The site we had to cover posed a mixed chemical problem. Greasy side chains from a β-strand and from the chain's N-terminal loop sat beside several positive charges, with a few acidic residues at the edges. A binder needed nonpolar surface for the first and well-placed negative charge for the second. The target was the putative DNA-binding transcriptional regulator AlpA from Sphingomonas. All the structures and outcomes in this talk were computed, not measured, and may be mistaken.

The target chain read: MSKRLVYSYADLREGFGLSRNALDGLVERGEIKAPILLSPRRKAFLVEDVEAFLASRAALRDASDNPARPCA

The starting minibinder, 89 residues long, read: PSEREEREIARNLLKALFATPGGRPYRRRLKAARSRREIRRVARDLLRVLFRMVRESPDLSKEIKRDLFEIFRYMDKYWDEFAREFRRQ

Predicted starting complex, target first:
Amino acid sequence: MSKRLVYSYADLREGFGLSRNALDGLVERGEIKAPILLSPRRKAFLVEDVEAFLASRAALRDASDNPARPCA
Amino acid sequence: PSEREEREIARNLLKALFATPGGRPYRRRLKAARSRREIRRVARDLLRVLFRMVRESPDLSKEIKRDLFEIFRYMDKYWDEFAREFRRQ
Repeated sequence: MSKRLVYSYADLREGFGLSRNALDGLVERGEIKAPILLSPRRKAFLVEDVEAFLASRAALRDASDNPARPCA
Repeated sequence: PSEREEREIARNLLKALFATPGGRPYRRRLKAARSRREIRRVARDLLRVLFRMVRESPDLSKEIKRDLFEIFRYMDKYWDEFAREFRRQ
């Protein structure tokens, strides 16, 4: 397991520059898995879901820097 | 929160943890268990790790830690029910 279990919305804004509006859009488009409930009124993102999103963004940047990427 | 909410919150986090590389060994032990005592041993081992991880996390707010500790208590409270569900998969 990773050393961290969850990221809050504040953690993602402060650590990764992802505003609440940006995160809500990402969730709505399915680009990041929806946050989990920690209580009836508090949500947070599982660390593995955030890491998967960040890895997918890094892969897209690498593909743009290397134009010979494979087609789907 | 109601008992239904406690179950749903705890079940969803547990399911997500079982999908992680660190959680898969606990899922395997749970499915392989041959007695109720073995099933409860999985709970104790997993929850001990989770409580320590959250307690020692420097980056989580006090409010988030409190919520996570409560979820771990719900996992313990409903463990036999969750074990039956996950072993059927």

On the target, the strand offered Ile36, Leu37, Leu38 and Ser39, with Arg42 close by. The N-terminal loop offered Met1, Lys3, Arg4, Leu5 and Val6, and Glu48 lay at one edge. In the starting design, binder helix 1 placed Ile9 and Leu13 on the strand. Helix 3 placed Leu50 and Met53 on the N-terminal loop. Helix 4 placed Ile64, Asp67 and Ile71 around Leu38, with Leu68 and Phe72 on Leu5. Two binder acids made salt bridges: Asp59 with Arg4, and Asp67 with Arg42. Each mutant below was compared with the best design so far, the parent, and it is worth guessing each result before reading on.

## Tyr74Thr

The first mutant carried one substitution on binder helix 4, Tyr74Thr. The old tyrosine had no steady contact with the target. The mutant was a better predicted binder than the starting design, so it became the parent. Thr74 did not touch the target either, though Leu50 of the binder now also packed against target Leu5. How a change at a non-contacting position brought that about is not something the contacts explain.

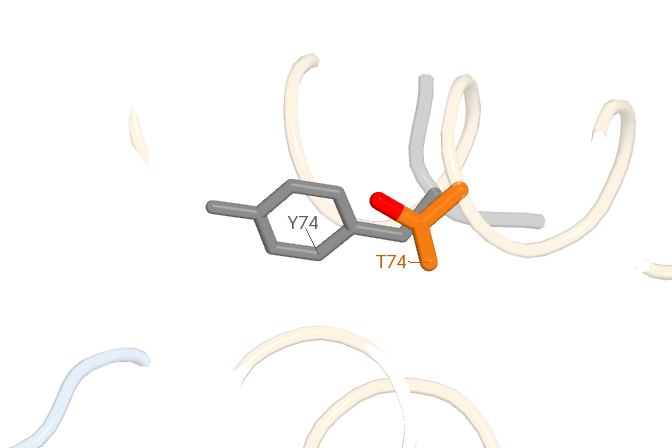
Close-up of Tyr74Thr, with the old side chain in gray and the new one in orange; no target residue is close enough to be drawn. In every panel, a dashed line is a polar contact in that particular model; the text follows the consensus of the predictions, so the two can differ.

## Ser57Asn

Next came Ser57Asn, in the loop before helix 4. The serine had only grazed target Lys3 and Arg4. This substitution was predicted to diminish binding, and the parent stayed as it was. Asn57 did settle against Arg4, but two nonpolar contacts vanished elsewhere: Leu50 on Leu5, and Leu60 on Val6. The likely reason is that one extra polar contact did not repay the lost greasy ones.

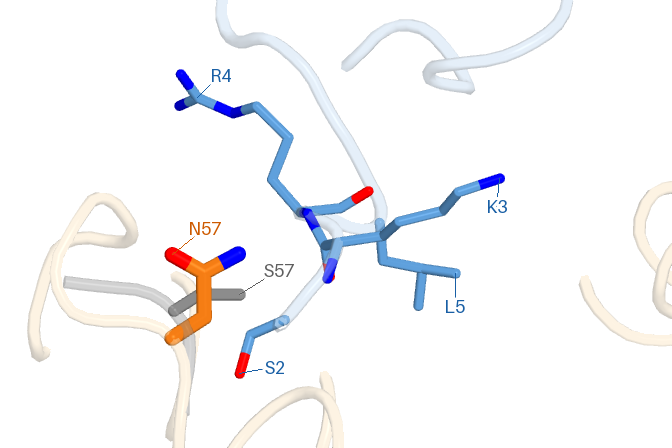
Close-up of Ser57Asn with target residues Ser2, Lys3, Arg4 and Leu5.

## Asp67Asn

Asp67, on helix 4, packed on target Leu38 and formed a salt bridge with Arg42. Asp67Asn kept nearly the same size and shape but removed the negative charge. Its computed effect was negative, so the aspartate stayed in the parent. Asn67 still packed on Leu38 and made a hydrogen bond to Arg42. Presumably a neutral partner was a weaker match for a positively charged arginine.

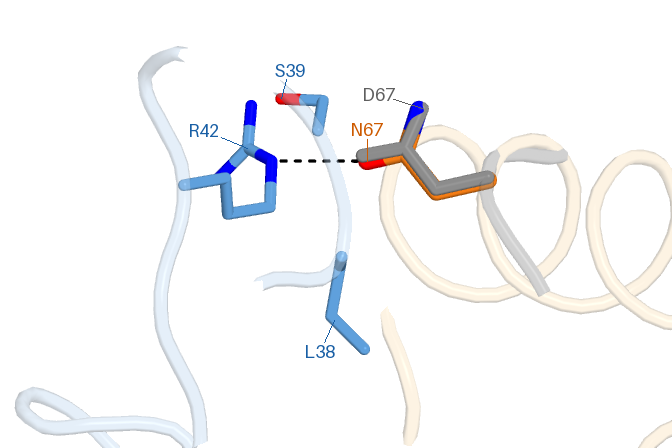
Close-up of Asp67Asn with target residues Leu38, Ser39 and Arg42.

## Val49Thr with Phe69Tyr

Two substitutions came together here: Val49Thr on helix 3 and Phe69Tyr on helix 4. Neither old side chain had a steady target contact. The pair was computed to be favorable, and both changes were carried into the parent. Thr49 only brushed target Met1, and Tyr69 touched nothing on the target. Elsewhere, binder Leu17 gained packing on target Leu46, while Leu60 lost Val6. The contacts do not say which substitution mattered, or why.

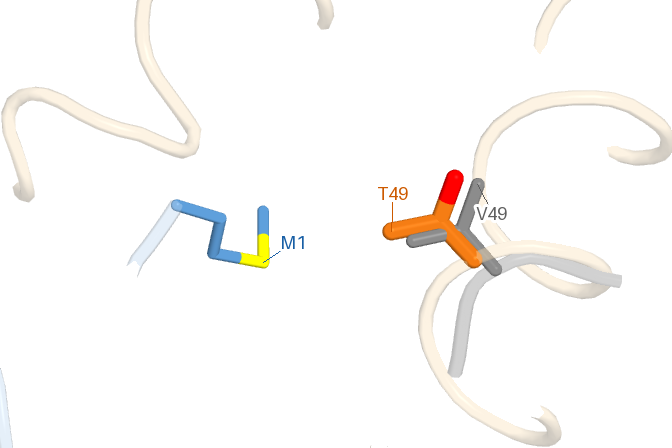
Close-up of Val49Thr with target residue Met1.

## Pro21Asn, Asp67Trp and Leu68Asp

This mutant combined three substitutions. Pro21, in a loop, had lightly touched target Glu48. Asp67 held Leu38 and Arg42, and Leu68 packed on Leu5 and Leu38. The trio was predicted to diminish binding severely, and the parent was kept. The model reached no trustworthy arrangement for the complex, so no new contacts can be described. A plausible cause is that Asp67Trp removed a charge facing Arg42 while Leu68Asp put one against leucines, but the shares of the three cannot be separated.

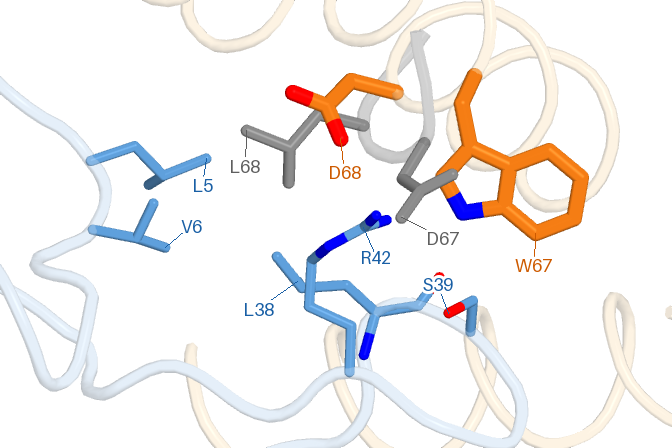
Close-up of Asp67Trp and Leu68Asp, laid onto the earlier design's pose, with target residues Leu5, Val6, Leu38, Ser39 and Arg42.

## Thr49Ile with Asp67Asn

Asp67Asn returned, now beside Thr49Ile. Thr49 had barely met Met1, while Asp67 still bridged to Arg42. Together they made a poorer predicted binder, and neither was kept. Ile49 did no more than graze Met1, and Asn67 again swapped the salt bridge for a hydrogen bond. Contacts also disappeared at Leu17, Tyr26 and the backbone of Gly22. The missing charge at position 67 probably contributed, as it had been unfavorable alone, but the effect of Ile49 remained unknown.

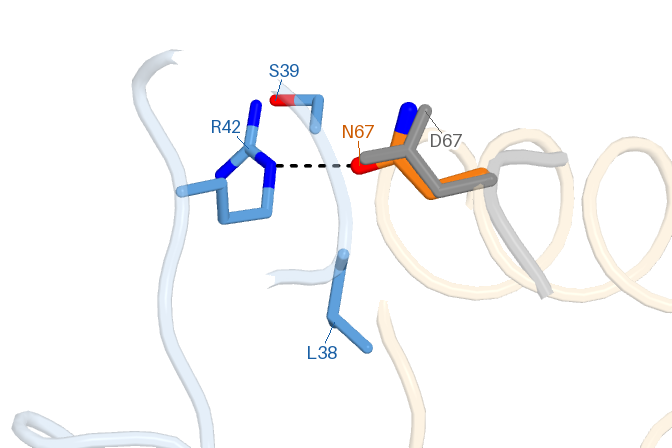
Close-up of Asp67Asn with target residues Leu38, Ser39 and Arg42.

## Met53Arg, Ser57Phe and Ile71Tyr

Three binder positions changed at once. Met53 packed on target Met1, Arg4 and Leu5; Ser57 lightly touched Lys3 and Arg4; Ile71 packed on Leu38. The combination was expected to hurt badly, and the parent did not change. Again the model gave no dependable placement. Met53Arg brought a positive charge to a region already holding Lys3 and Arg4, so repulsion is one reasonable suspicion, though any of the three could have done the harm.

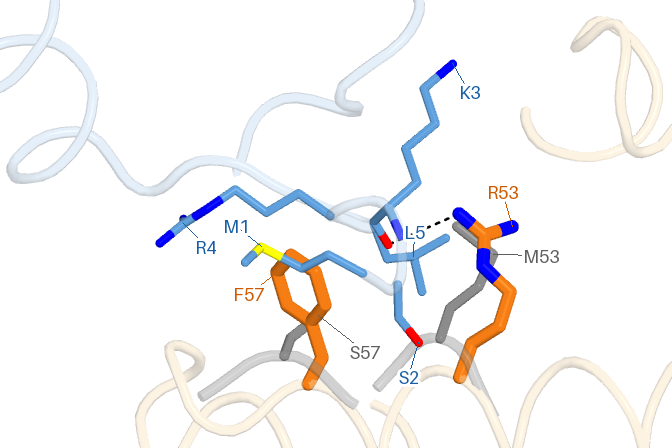
Close-up of Met53Arg and Ser57Phe with target residues Met1, Ser2, Lys3, Arg4 and Leu5.

## Ala16Glu, Ile64Ser and Ile71Leu

Here Ala16, which had skimmed target Ile36 and Leu46, became glutamate. Ile64, packed on Leu38 and Arg42, became serine, and Ile71, packed on Leu38, became leucine. The predicted effect was strongly negative, and all three were dropped. Glu16 gained a salt bridge with Lys33 and packed on Ile36, and Leu71 kept Leu38. Ser64, however, scarcely reached Leu38 or Arg42. Losing nonpolar bulk at position 64 may have been costly, but this mutant could not isolate it.

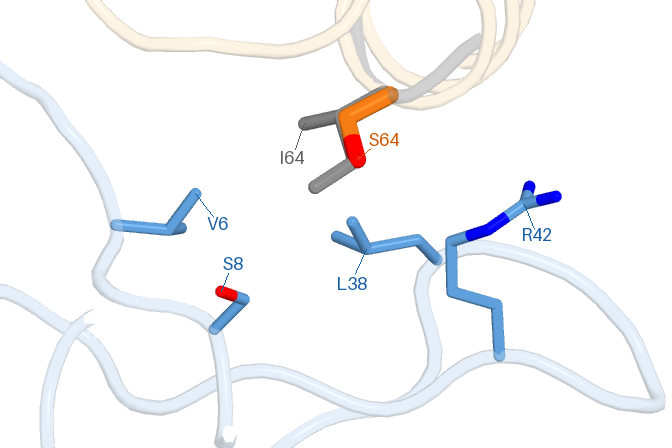
Close-up of Ile64Ser with target residues Val6, Ser8, Leu38 and Arg42.

## Pro1Ala, Glu63Asp and Asp67Glu

This trio was gentler in chemistry. Pro1 packed on target Pro40, Glu63 just touched Arg42, and Asp67 made its usual contacts. The mutant was predicted to bind about as well as the parent, which was therefore retained. Ala1 stayed on Pro40, and Asp63 still only touched Arg42. Glu67 kept the salt bridge with Arg42 and added a hydrogen bond to Ser39, while Ile9 lost Leu38. Keeping the negative charge at position 67 probably helps explain why so little changed.

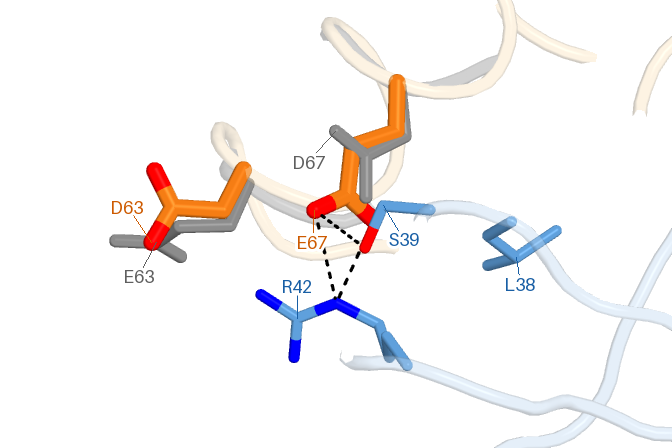
Close-up of Asp67Glu and Glu63Asp with target residues Leu38, Ser39 and Arg42.

## Gly23Ile

Gly23, at the start of helix 2, made only slight contact with Met1. Gly23Ile put a bulky nonpolar side chain there. It was computed to be very unfavorable, so glycine remained. Ile23 did pack on Met1, and Ser57 gained a hydrogen bond to the backbone of Lys3. Yet Leu17 lost Leu46, Tyr26 lost Met1, and the backbone of Gly22 lost its hydrogen bond to Glu48. The added bulk probably disturbed its neighbors more than its own contact repaid.

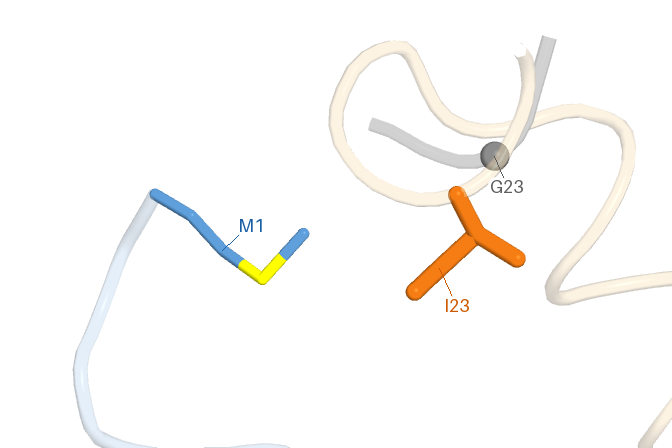
Close-up of Gly23Ile with target residue Met1.

## Ala16Glu

Now Ala16Glu was tested alone, replacing the small residue that brushed Ile36 and Leu46. It was a poorer predicted binder, and alanine was kept. Glu16 again formed a salt bridge with Lys33 and packed on Ile36, and Leu60 regained Val6. More contacts did not mean a better prediction. Perhaps placing a charge beside nonpolar Ile36 cost more than the salt bridge returned.

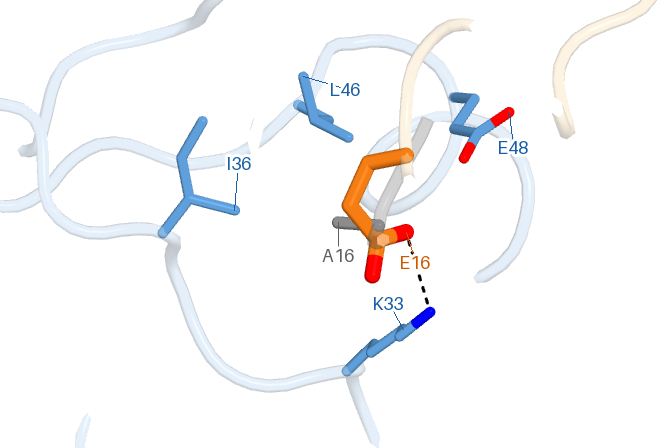
Close-up of Ala16Glu with target residues Lys33, Ile36, Leu46 and Glu48.

## Ile64Val with Asp67Asn

Ile64, packed on Leu38 and Arg42, was trimmed to valine, alongside the familiar Asp67Asn. Together they were predicted to diminish binding greatly, and neither was carried forward. Val64 kept Leu38 but lost Arg42, and Asn67 offered a hydrogen bond where a salt bridge had been. Thr20 gained a hydrogen bond to Glu48. Less nonpolar surface plus a missing charge would fit the result, though the valine was never judged alone.

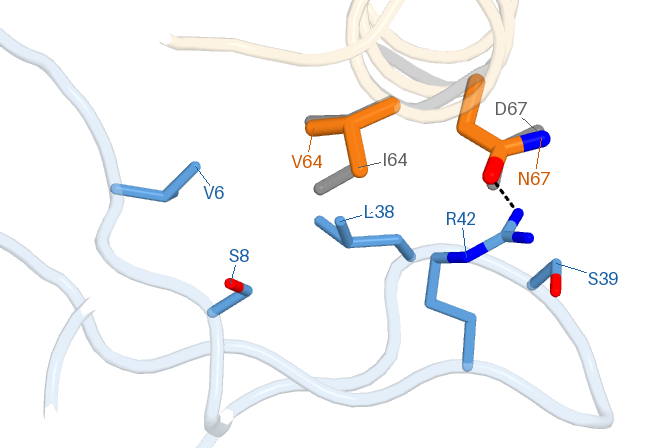
Close-up of Asp67Asn and Ile64Val with target residues Val6, Ser8, Leu38, Ser39 and Arg42.

## Leu46Met with Ile64His

The binder's own Leu46, on helix 3, had only grazed target Met1, while Ile64 packed on Leu38 and Arg42. They became methionine and histidine. The pair was expected to hurt binding badly, and the parent stood. Met46 had no steady contact. His64 touched Ser8, Leu38 and Arg42, but Leu17, Tyr26 and Leu68 each lost a nonpolar contact. A more polar ring in a greasy spot is a possible cause, with the part played by Met46 unresolved.

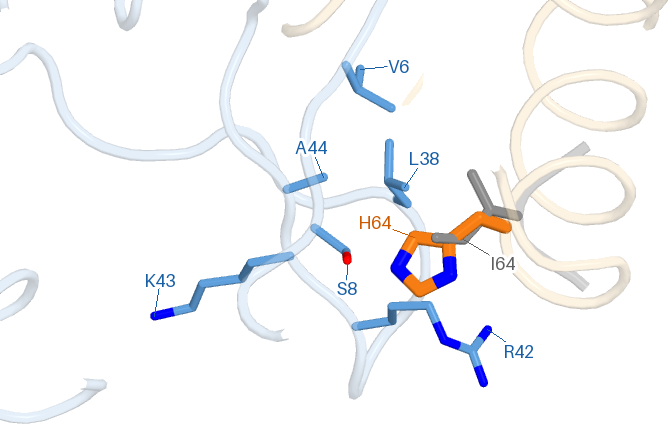
Close-up of Ile64His with target residues Val6, Ser8, Leu38, Arg42, Lys43 and Ala44.

## Tyr26Val with Leu60Ile

Tyr26, on helix 2, packed on Met1, and Leu60, in a loop, lightly touched Arg4 and Val6. Tyr26Val and Leu60Ile together had a strongly negative predicted effect, so both originals stayed. Neither new side chain held a steady target contact, and Leu17, Leu50 and the Gly22 backbone lost theirs too. The smaller valine probably could not replace the broad tyrosine ring, but the two changes were not separated.

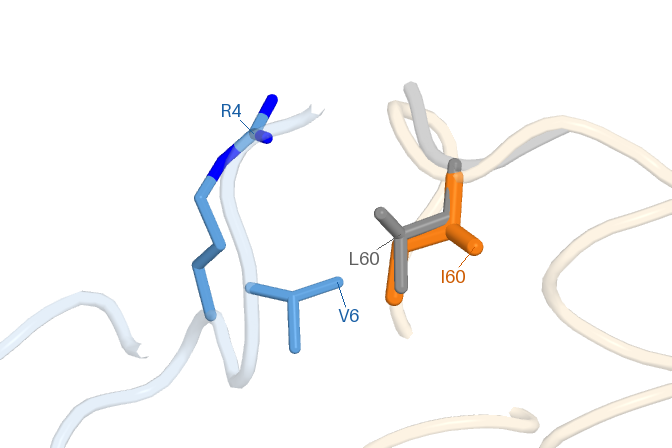
Close-up of Leu60Ile with target residues Arg4 and Val6.

## Ala43Lys, Phe51Tyr and Ser57Thr

Ala43 and Phe51, both on helix 3, had no steady target contact, and Ser57 only grazed Lys3 and Arg4. The three substitutions together were predicted to boost binding, and all entered the parent. Lys43 and Tyr51 still did not touch the target, while Thr57 packed on Arg4. Glu63 gained Arg42, and Leu68 lost Leu38. The extra contacts with the two arginines may have helped, but no single substitution can claim the gain.

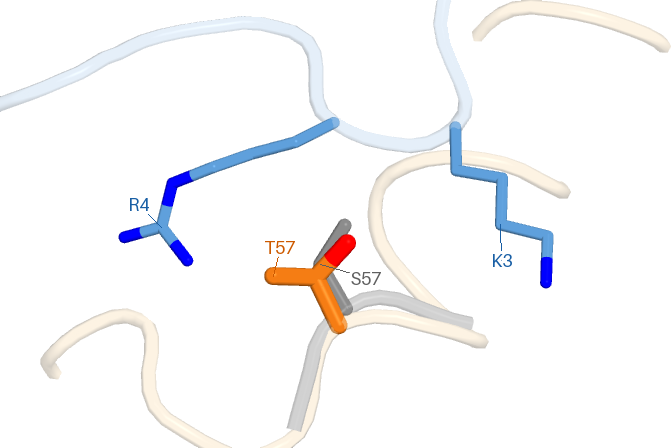
Close-up of Ser57Thr with target residues Lys3 and Arg4.

## Leu50Glu

Leu50, on helix 3, packed on target Leu5. Leu50Glu replaced that greasy side chain with a charged one. The mutant was a far poorer predicted binder, and leucine was retained. Glu50 hardly met Leu5, and contacts at Leu17, Tyr26 and the Gly22 backbone were lost as well. A negative charge facing a leucine was most likely a poor match.

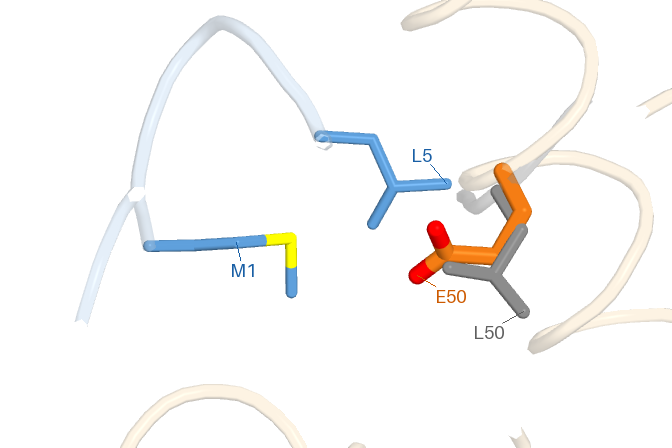
Close-up of Leu50Glu with target residues Met1 and Leu5.

## Met53Gln with Ile64His

Met53 packed on Met1, Arg4 and Leu5, and Ile64 on Leu38. Met53Gln and Ile64His made both positions more polar. Together they were computed to be highly unfavorable, and the parent was unchanged. No reliable arrangement emerged, so the new contacts are unknown. Losing nonpolar character at two greasy positions is the simplest explanation, without showing which loss weighed more.

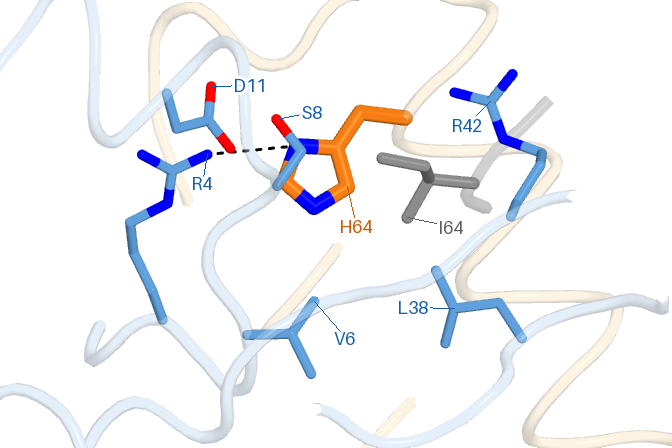
Close-up of Ile64His with target residues Arg4, Val6, Ser8, Asp11, Leu38 and Arg42.

## Met53Tyr

Met53Tyr tested the same helix 3 position alone, against the same three target contacts. It was predicted to diminish binding, and methionine stayed. Tyr53 packed on Lys3 and Leu5 but no longer on Met1 or Arg4, and Tyr26 lost Met1 too. The rigid aromatic ring probably suited this spot less well than methionine's flexible chain.

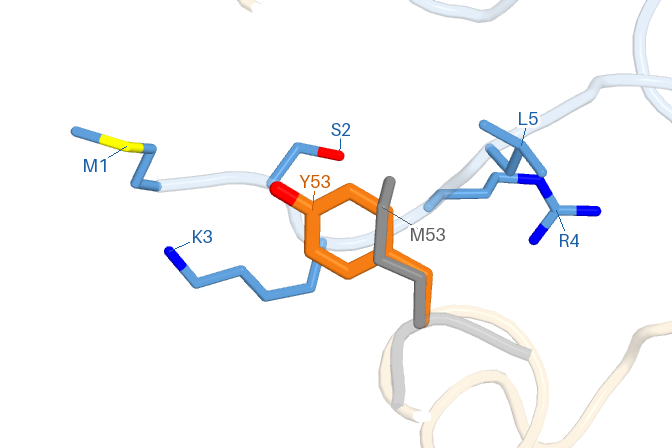
Close-up of Met53Tyr with target residues Met1, Ser2, Lys3, Arg4 and Leu5.

## Leu17Met

On helix 1, Leu17 packed on target Leu46. Leu17Met exchanged one nonpolar side chain for another. The prediction barely moved, and the parent kept its leucine. Met17 packed on Leu46 as before, which fits the similar chemistry of the two residues.

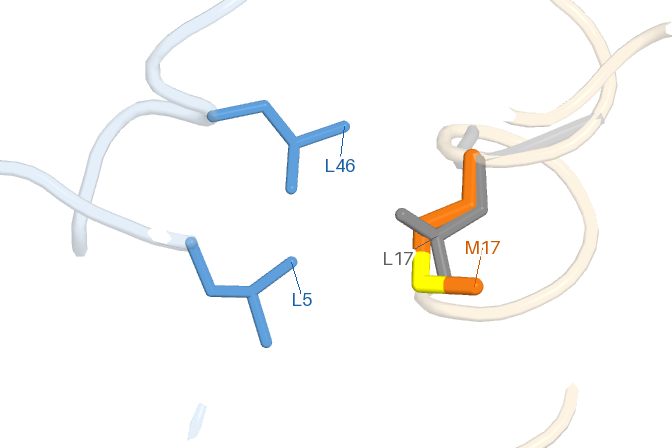
Close-up of Leu17Met with target residues Leu5 and Leu46.

## What this target wants

The best design overall was therefore the parent carrying Tyr74Thr, Val49Thr, Phe69Tyr, Ala43Lys, Phe51Tyr and Ser57Thr. It was a far better predicted binder than the starting design.

Its sequence read: PSEREEREIARNLLKALFATPGGRPYRRRLKAARSRREIRRVKRDLLRTLYRMVRETPDLSKEIKRDLYEIFRTMDKYWDEFAREFRRQ

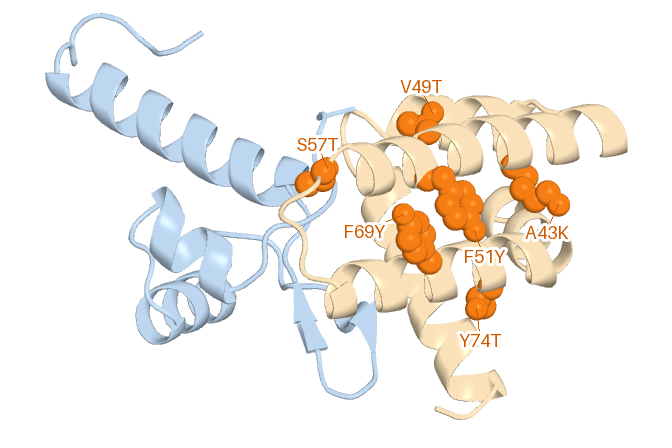
The whole final complex, with the target in pale blue, the binder in pale orange and the side chains that differ from the start as orange spheres.

The predictions favored a nonpolar binder surface with acids at chosen points. Leu50 and Met53 covered the N-terminal loop: glutamate at 50 and tyrosine at 53 were each unfavorable alone. Around the strand, Ile9, Leu13, Ile64 and Ile71 supplied greasy contacts. Every mutant that changed Ile64 fared much worse, but always in company, so its importance is likely rather than proven. Leu17 could become methionine with little predicted change.

Position 67 called for a negative charge facing Arg42. Asparagine was unfavorable alone, while glutamate was tolerated alongside two other changes. Asp59 made the matching salt bridge with Arg4. At position 57, threonine appeared in a favorable trio, whereas asparagine was unfavorable alone.

The predictions advised against bulk at Gly23 and a charge at Ala16, even though both substitutions gained contacts. They also favored keeping Tyr26 on Met1, though its replacement was only tried with another change. Finally, much of the predicted gain came with substitutions that never touched the target, and the contacts leave that unexplained.